# Shaping a minibinder against ZapA

The target is the cell division protein ZapA from Thiothrix lacustris: MNPTINTPEMQAIQEYRAQSSLMFDLKELYALVNVCRLALANQGQDETDTTSAVLMLTATRLFDLCEQQEVREKALELAAYPHLAEEVQS

The starting design is a 94-residue minibinder: MSKKESLEELKKLRKKAKKLLKKAKEEDLEENLINRIKSVLENIEMAIEIVEEDSEEVSDEDIEDMVELLKQLVRALKKHYKIEKEAKEEEENQ

A model of the two together, with the target as the first chain:
């Protein structure tokens, strides 16, 4: 066997790197949307404001996506970088 | 967590992100990583402003959730930094 076959470990690394990038981007968007929501709340806008309502719906959707992807990311991290997974799990 | 404690935590995260940005620039790591650190730092600065305004309409729970999310992002940045640094060191080892 040999010569150019990706090992399961190399496949796990490739999958983890792709998933980790996606997960980061989703969490960053979620954080940004929530900062915007709280800034509007500071200015007195409530849930009847159209922009605030749209941001709340967006945040809810992003939260659901982050939850789904986090489970997958943690599994891939354990497979690809077990030493980092143990450190994070502490 | 009180708003005062959340503000202190945000200031700690800001310091960590600034330090990480300096290290990533000095080590000439990937531009995507540098841009992500800058973006998170901007998000932390905006969060600090929100907490400092201390509006009754922003609950402690909302602030705590925001702080936890930013903490997760900084932790992810440190992980990405470690991975990129290991990759660069392997490249130099050719």
């Amino acid at each position: 066997m040999n010569p150019t076959i990706n090992t399961p470990e190399m496949q796990a690394i490739q999958e983890y790197r792709a998933q980790s990038s996606l997960m980061f981007d989703l969490k960053e968007l979620y954080a940004l949307v929530n900062v915007c929501r709280l800034a509007l709340a500071n200015q007195g806008q409530d849930e009847t404001d159209t922009t605030s309502a749209v941001l709340m719906l967006t945040a809810t959707r992003l939260f659901d996506l982050c939850e789904q992807q986090e489970v997958r990311e943690k599994a891939l991290e354990l497979a690809a970088y077990p030493h980092l997974a143990e450190e994070v799990q502490s | 967590m009180s708003k005062k404690e959340s503000l202190e935590e945000l200031k700690k995260l800001r310091k960590k992100a600034k330090k990480l940005l300096k290290k990533a620039k000095e080590e000439d790591l990937e531009e995507n990583l540098i841009n992500r650190i800058k973006s998170v730092l901007e998000n932390i600065e905006m969060a600090i402003e929100i907490v400092e305004e201390d509006s009754e309409e922003v609950s402690d729970e909302d602030i705590e959730d925001m702080v936890e999310l930013l903490k997760q992002l900084v932790r992810a940045l440190k992980k990405h930094y470690k991975i990129e640094k290991e990759a660069k060191e392997e490249e130099e080892n050719q």

The site is largely helical. It runs from the target's Tyr16 and Arg17, past Phe24 and its charged neighbours, to Val35, Leu38 and Asn42. The binder covers it with its second and third helices and the loop between them.

Every structure and outcome here comes from a prediction model, and none is a laboratory measurement. Each step modifies the best design so far and is compared with it. Substitutions carry forward only when the variant ranks better.

## 1. Positions 43 and 72

The binder's Asn43 rests on the target's Ala31, and its Gln72 hydrogen-bonds to the target's Lys27. What happens with N43Y and Q72M?

Computed binding drops sharply. Tyr43 hydrogen-bonds to the target's Glu28, which loses its bond to the binder's Ser39, and Met72 only grazes Lys27. The bulky ring or the missing polar partner for Lys27 could be responsible.

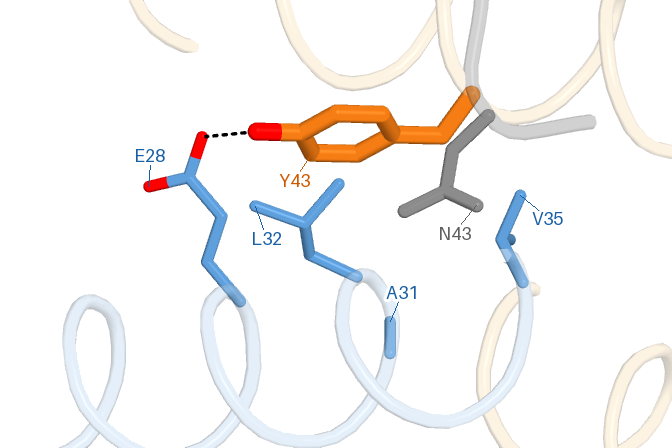
N43Y near the target's Glu28, Ala31 and Val35, with the old side chain gray, the new one orange and target residues blue. These views use one predicted model apiece and draw its polar contacts as dashes; the text follows the consensus of the predictions, so the two can differ.

## 2. Positions 53 and 84

The binder's Glu53 lies against the target's Asn42, while its Glu84 forms a salt bridge with the target's Arg17. How do E53T and E84Y fare?

The pair ranks worse. Thr53 hardly reaches Asn42, and Tyr84 finds no stable partner. Losing the charge pair is a plausible cause, though neither substitution is tried alone.

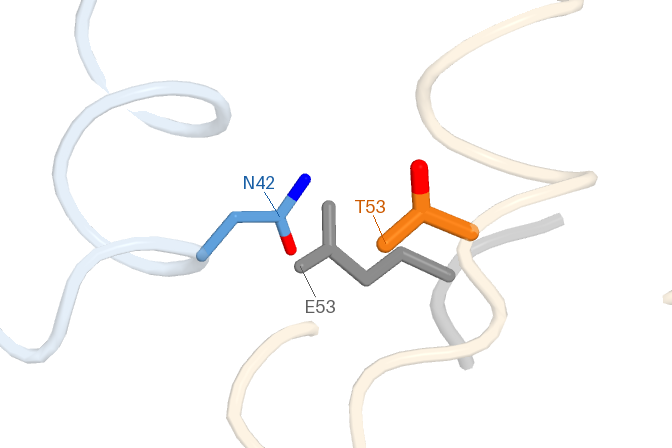
E53T beside the target's Asn42.

## 3. Positions 36 and 84

The binder's Arg36 hydrogen-bonds to the target's Ser21, leans on Phe24 and pairs with Asp25. What follows from R36I together with E84A, at the position facing the target's Arg17?

Predicted affinity decreases greatly, and the binder cannot be placed reliably. Neither new side chain can form a salt bridge or hydrogen bond, so two polar anchors probably vanish at once.

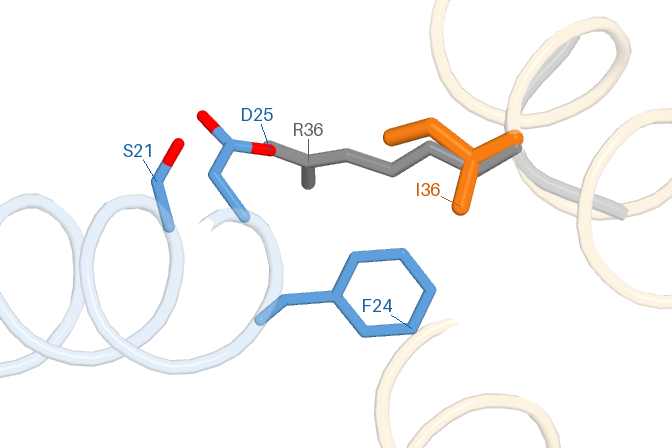
R36I, overlaid on the earlier pose, with the target's Ser21, Phe24 and Asp25.

## 4. Position 57

Glu57, in the binder's loop, just brushes the target's Ala41. Does E57P matter?

It is predicted to be harmless, with no clear gain. Pro57 makes the same faint contact, suggesting that the loop accepts a rigid residue and has little need of this charge.

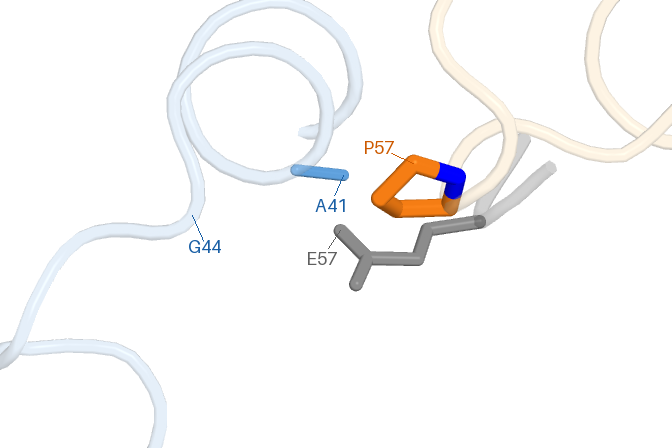
E57P near the target's Ala41 and Gly44.

## 5. Position 77

The binder's Leu77 is one of several residues gathered around the target's Phe24. What does L77F do?

Computed binding goes down. Phe77 still meets Phe24, but contacts rearrange elsewhere, and the binder's Lys82 loses its salt bridge with the target's Glu87. The larger ring may nudge the third helix out of its preferred seat.

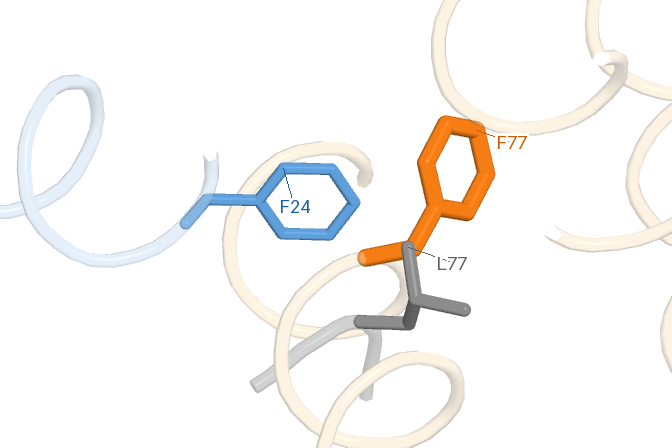
L77F beside the target's Phe24.

## 6. Position 66

The binder's Met66 covers the target's Val35 and Leu38. How does M66Y compare?

The ranking is essentially unchanged. Tyr66 keeps both contacts, reaches the target's Ala31 and Asn34, and hydrogen-bonds to the Ala31 backbone. However, the binder's Ile50 leaves Val35, and its Val58 and Asp62 leave Leu38, so gains and losses may cancel.

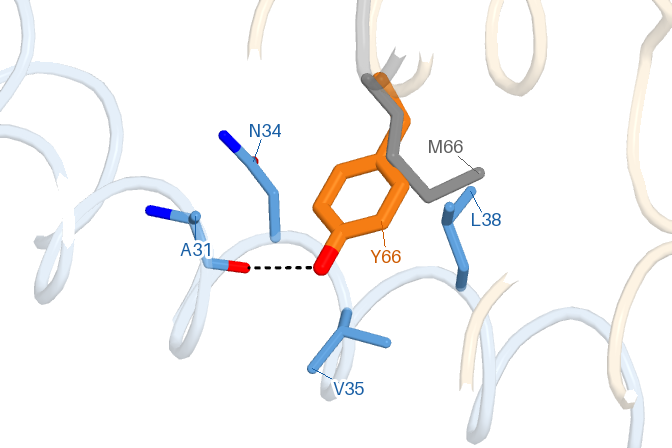
M66Y among the target's Ala31, Asn34, Val35 and Leu38.

## 7. Positions 36, 38, 55 and 82

This step combines R36I, K38E, S55D and K82D. The binder's Arg36 engages the target's Ser21, Phe24 and Asp25, and its Lys38 has no lasting contact. Its Ser55 touches the target's Asn42, and its Lys82 meets the target's Leu84 and Glu87. What is the combined effect?

The variant ranks far worse, with no dependable binding pose. R36I, shared with step 3, is a suspect. Added negative charge could also hurt, particularly where the binder's Asp82 would face the target's Glu87.

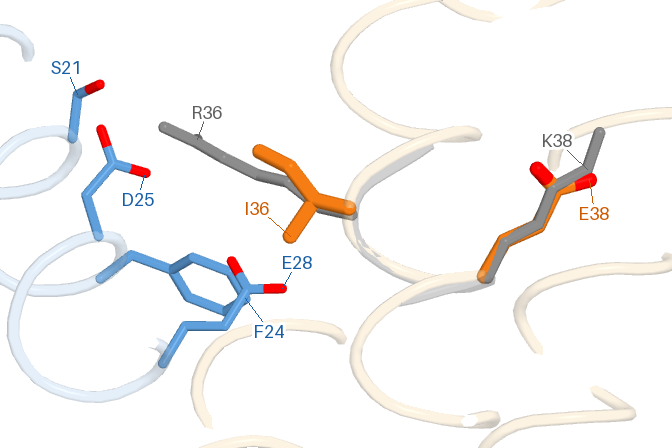
R36I and K38E, overlaid on the earlier pose, with the target's Ser21, Phe24, Asp25 and Glu28.

## 8. Position 73

The binder's Leu73 nestles against the target's Phe24, Lys27 and Glu28. What comes of L73A?

This single substitution is predicted to be very harmful, leaving the binder's placement uncertain. Leucine seems to fit the space between the ring and the two charged side chains closely, and alanine would leave a hollow.

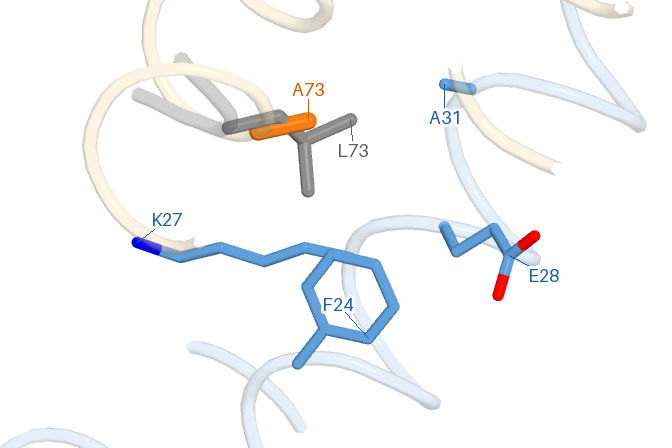
L73A with the target's Phe24, Lys27, Glu28 and Ala31.

## 9. Position 73 again

How does L73F do at the same binder position, facing the target's Phe24, Lys27 and Glu28?

Computed binding falls steeply, again without a trustworthy pose. Since both smaller and larger hydrophobic residues fare badly, size and shape probably matter more here than greasiness alone.

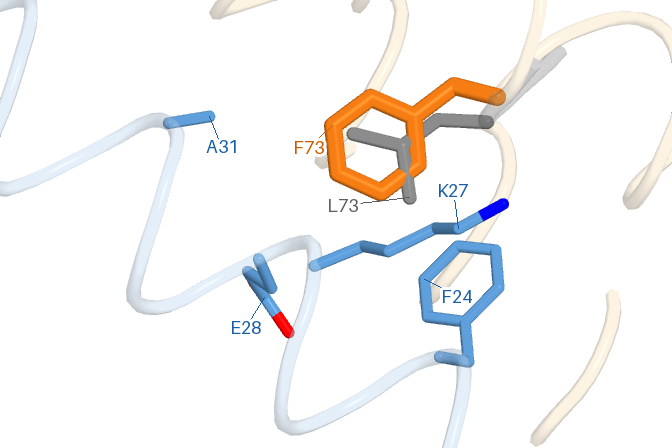
L73F with the target's Phe24, Lys27, Glu28 and Ala31.

## 10. Positions 58, 72, 80 and 84

The binder's Val58 touches the target's Leu38 and Ala41, and its Gln72 bonds to Lys27. Its His80 bonds to the target's Ser20 and rests on Phe24, while its Glu84 pairs with Arg17. What do V58N, Q72E, H80M and E84D do together?

Predicted affinity increases, making this the best design so far. Asn58 hydrogen-bonds to the target's Asn42 and Leu38 backbone, and Glu72 forms a salt bridge with Lys27. Met80 stays on Phe24 without the Ser20 bond, and Asp84 preserves the Arg17 bridge. The added polar pairings may explain the gain, but no single substitution can be credited.

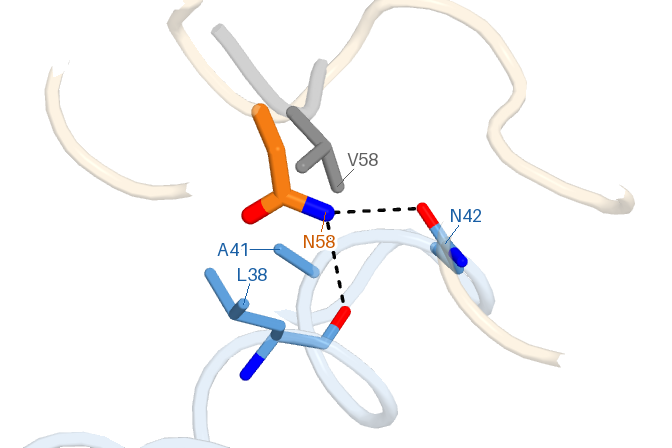
V58N beside the target's Leu38, Ala41 and Asn42.

## 11. Position 76

The binder's Ala76 sits against the target's Phe24. What changes with A76R?

Computed binding goes up, and the substitution is kept. Arg76 lies along the target's Phe24 and Lys27 and forms salt bridges with the target's Glu70 and Glu73. Packing with its long stem and pairing with its charged tip apparently outweighs the nearby positive charge of Lys27.

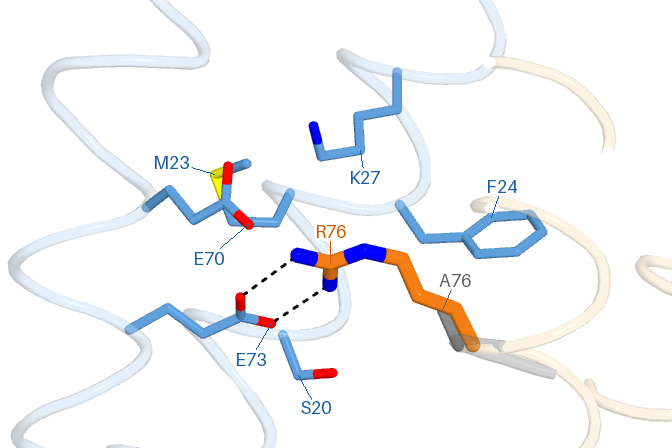
A76R among the target's Phe24, Lys27, Glu70 and Glu73.

## 12. Positions 69, 70, 76 and 79

The binder's Leu69 lies on the target's Tyr30 and Ala31, and its Leu70 skims Ala31. Its Arg76 pairs with the target's Glu70 and Glu73, and its Lys79 with the target's Glu77. How do L69M, L70I, R76W and K79Y fare?

They rank much worse. Met69 adds contact with the target's Asn34, while Ile70 has no steady partner. Trp76 spreads over the target's Met23, Phe24, Lys27 and Glu73, and Tyr79 touches Tyr16 and hydrogen-bonds to Glu77. The salt bridges to this acidic patch are gone, and aromatic packing may be a poor replacement.

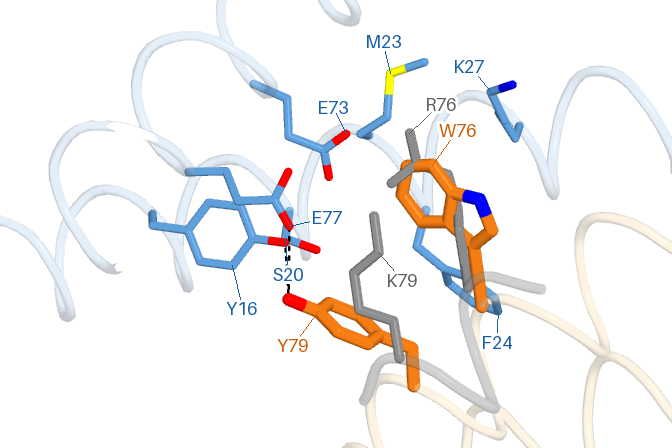
R76W and K79Y near the target's Tyr16, Phe24, Glu70, Glu73 and Glu77.

## 13. Position 87

The binder's Ala87 has no consistent contact with the target. Does A87L make a difference?

Predicted affinity stays about level, so Ala87 remains. Leu87 reaches the target's Arg17, perhaps offset by losses nearby, including the bridge from the binder's Lys82 to the target's Glu87.

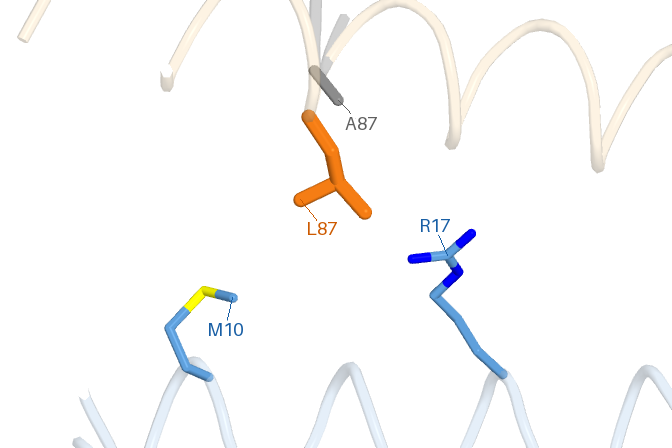
A87L near the target's Met10 and Arg17.

## 14. Positions 50, 55, 73 and 82

The binder's Ile50 covers the target's Val35, Leu38 and Ala39, with a backbone hydrogen bond to Asn42, which the binder's Ser55 grazes. Its Leu73 sits by the target's Phe24, Lys27 and Glu28, and its Lys82 meets the target's Leu84 and Glu87. What results from I50L, S55L, L73Y and K82F?

The set is predicted to be strongly harmful. Leu50 loses Val35 and the Asn42 bond, Leu55 remains marginal, and Phe82 has no firm contact. Tyr73 hydrogen-bonds to the Phe24 backbone but leaves Lys27. Step 9 makes this ring a likely contributor, though the other losses may count too.

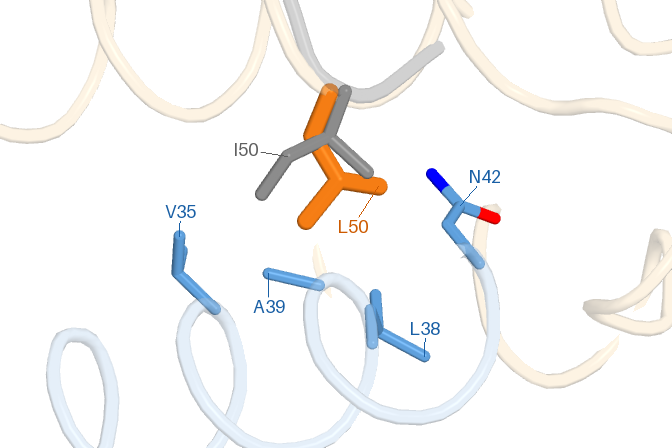
I50L with the target's Val35, Leu38, Ala39 and Asn42.

## 15. Position 46

The binder's Met46 now only skirts the target's Leu32 and Val35. What about M46K?

Computed binding hardly moves. Lys46 makes slight contact with Val35, and the position seems peripheral enough to accept a charge.

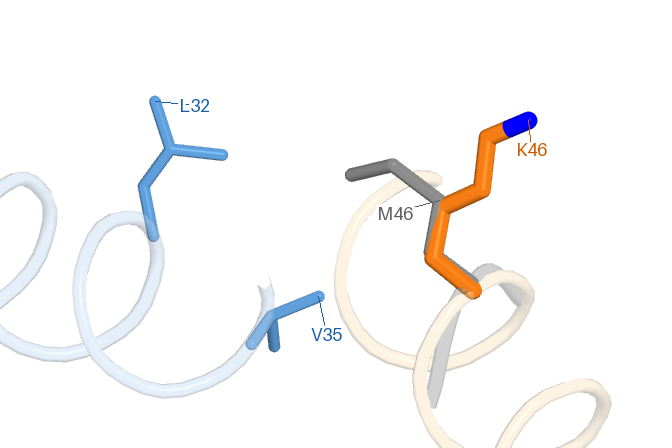
M46K near the target's Leu32 and Val35.

## 16. Positions 69 and 87

The binder's Leu69 rests on the target's Tyr30 and Ala31, while its Ala87 is unengaged. How does L69Q do in combination with A87L?

The variant ranks better, and both substitutions are kept. Gln69 lies against the target's Tyr30 and hydrogen-bonds to Asn34, while Leu87 again meets Arg17. Because A87L alone is neutral in step 13, the gain probably comes from Gln69, whose amide suits the neighbouring asparagine.

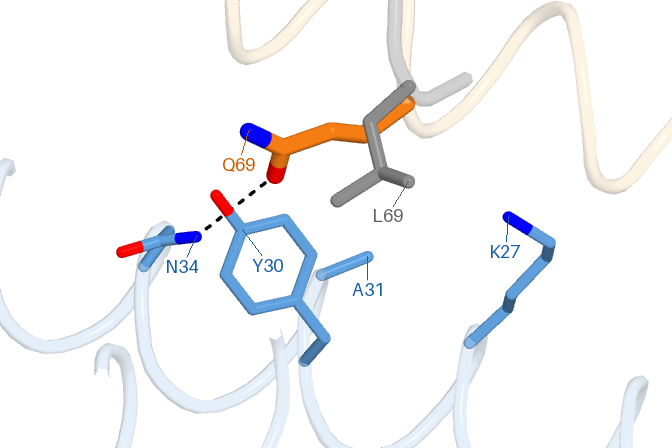
L69Q among the target's Lys27, Tyr30, Ala31 and Asn34.

## 17. Positions 55, 58, 73 and 83

The binder's Ser55 touches the target's Asn42, and its Asn58 bonds to Asn42 and the Leu38 backbone. Its Leu73 meets the target's Phe24, Lys27 and Glu28, and its Ile83 lies on the target's Tyr81. What happens with S55Q, N58Y, L73Y and I83Y?

Predicted affinity decreases by a wide margin, and the binder shifts. Tyr83 reaches the target's Tyr16, Glu77, Tyr81 and Leu84, but Gln55 and Tyr58 have no stable contacts, and Tyr73 again loses Lys27. A loosened loop and a poor fit at position 73 probably outweigh any local gain.

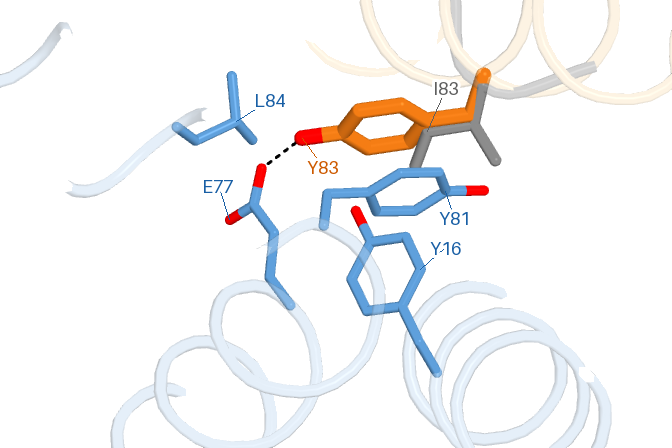
I83Y, with the earlier binder overlaid on the new pose, beside the target's Tyr16, Glu77, Tyr81 and Leu84.

## The resulting design

The overall best comes from step 16 and carries V58N, L69Q, Q72E, A76R, H80M, E84D and A87L. It ranks far better than the start, and its interface is predicted with confidence.

Its sequence is: MSKKESLEELKKLRKKAKKLLKKAKEEDLEENLINRIKSVLENIEMAIEIVEEDSEENSDEDIEDMVEQLKELVRRLKKMYKIDKELKEEEENQ

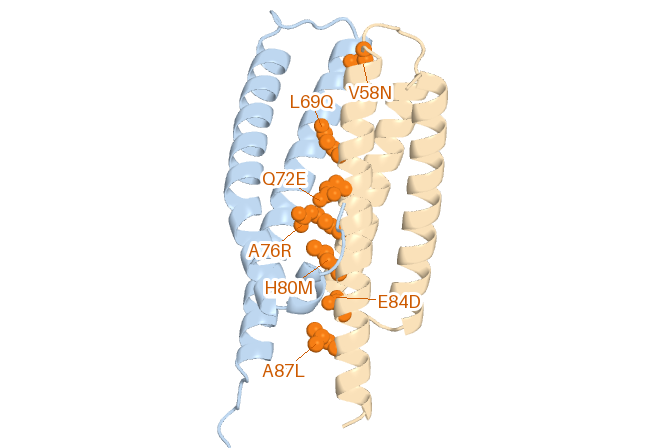
The final complex, with the target pale blue, the binder pale orange and side chains that differ from the start as orange spheres.

## What ZapA asks of a binder

The predictions favor closely fitted hydrophobic side chains around the target's Phe24, above all the binder's Leu73, supported by Val40, Leu77 and Met80. The binder's Ile50 and Met66 cover a second patch at the target's Val35 and Leu38.

Around these patches, they favor matched charges. The binder's Arg76 pairs with the target's Glu70 and Glu73, its Arg36 with Asp25, its Lys79 with Glu77, and an acidic residue at position 84 with Arg17. Amides at binder positions 58 and 69 suit the target's Asn42 and Asn34. Of these polar residues, only Arg76 is tested by a lone substitution.

The predictions argue against shrinking Leu73, placing aromatic rings at positions 73 or 77, and trading salt bridges for uncharged side chains. Binder positions 46, 57 and 87 appear more forgiving.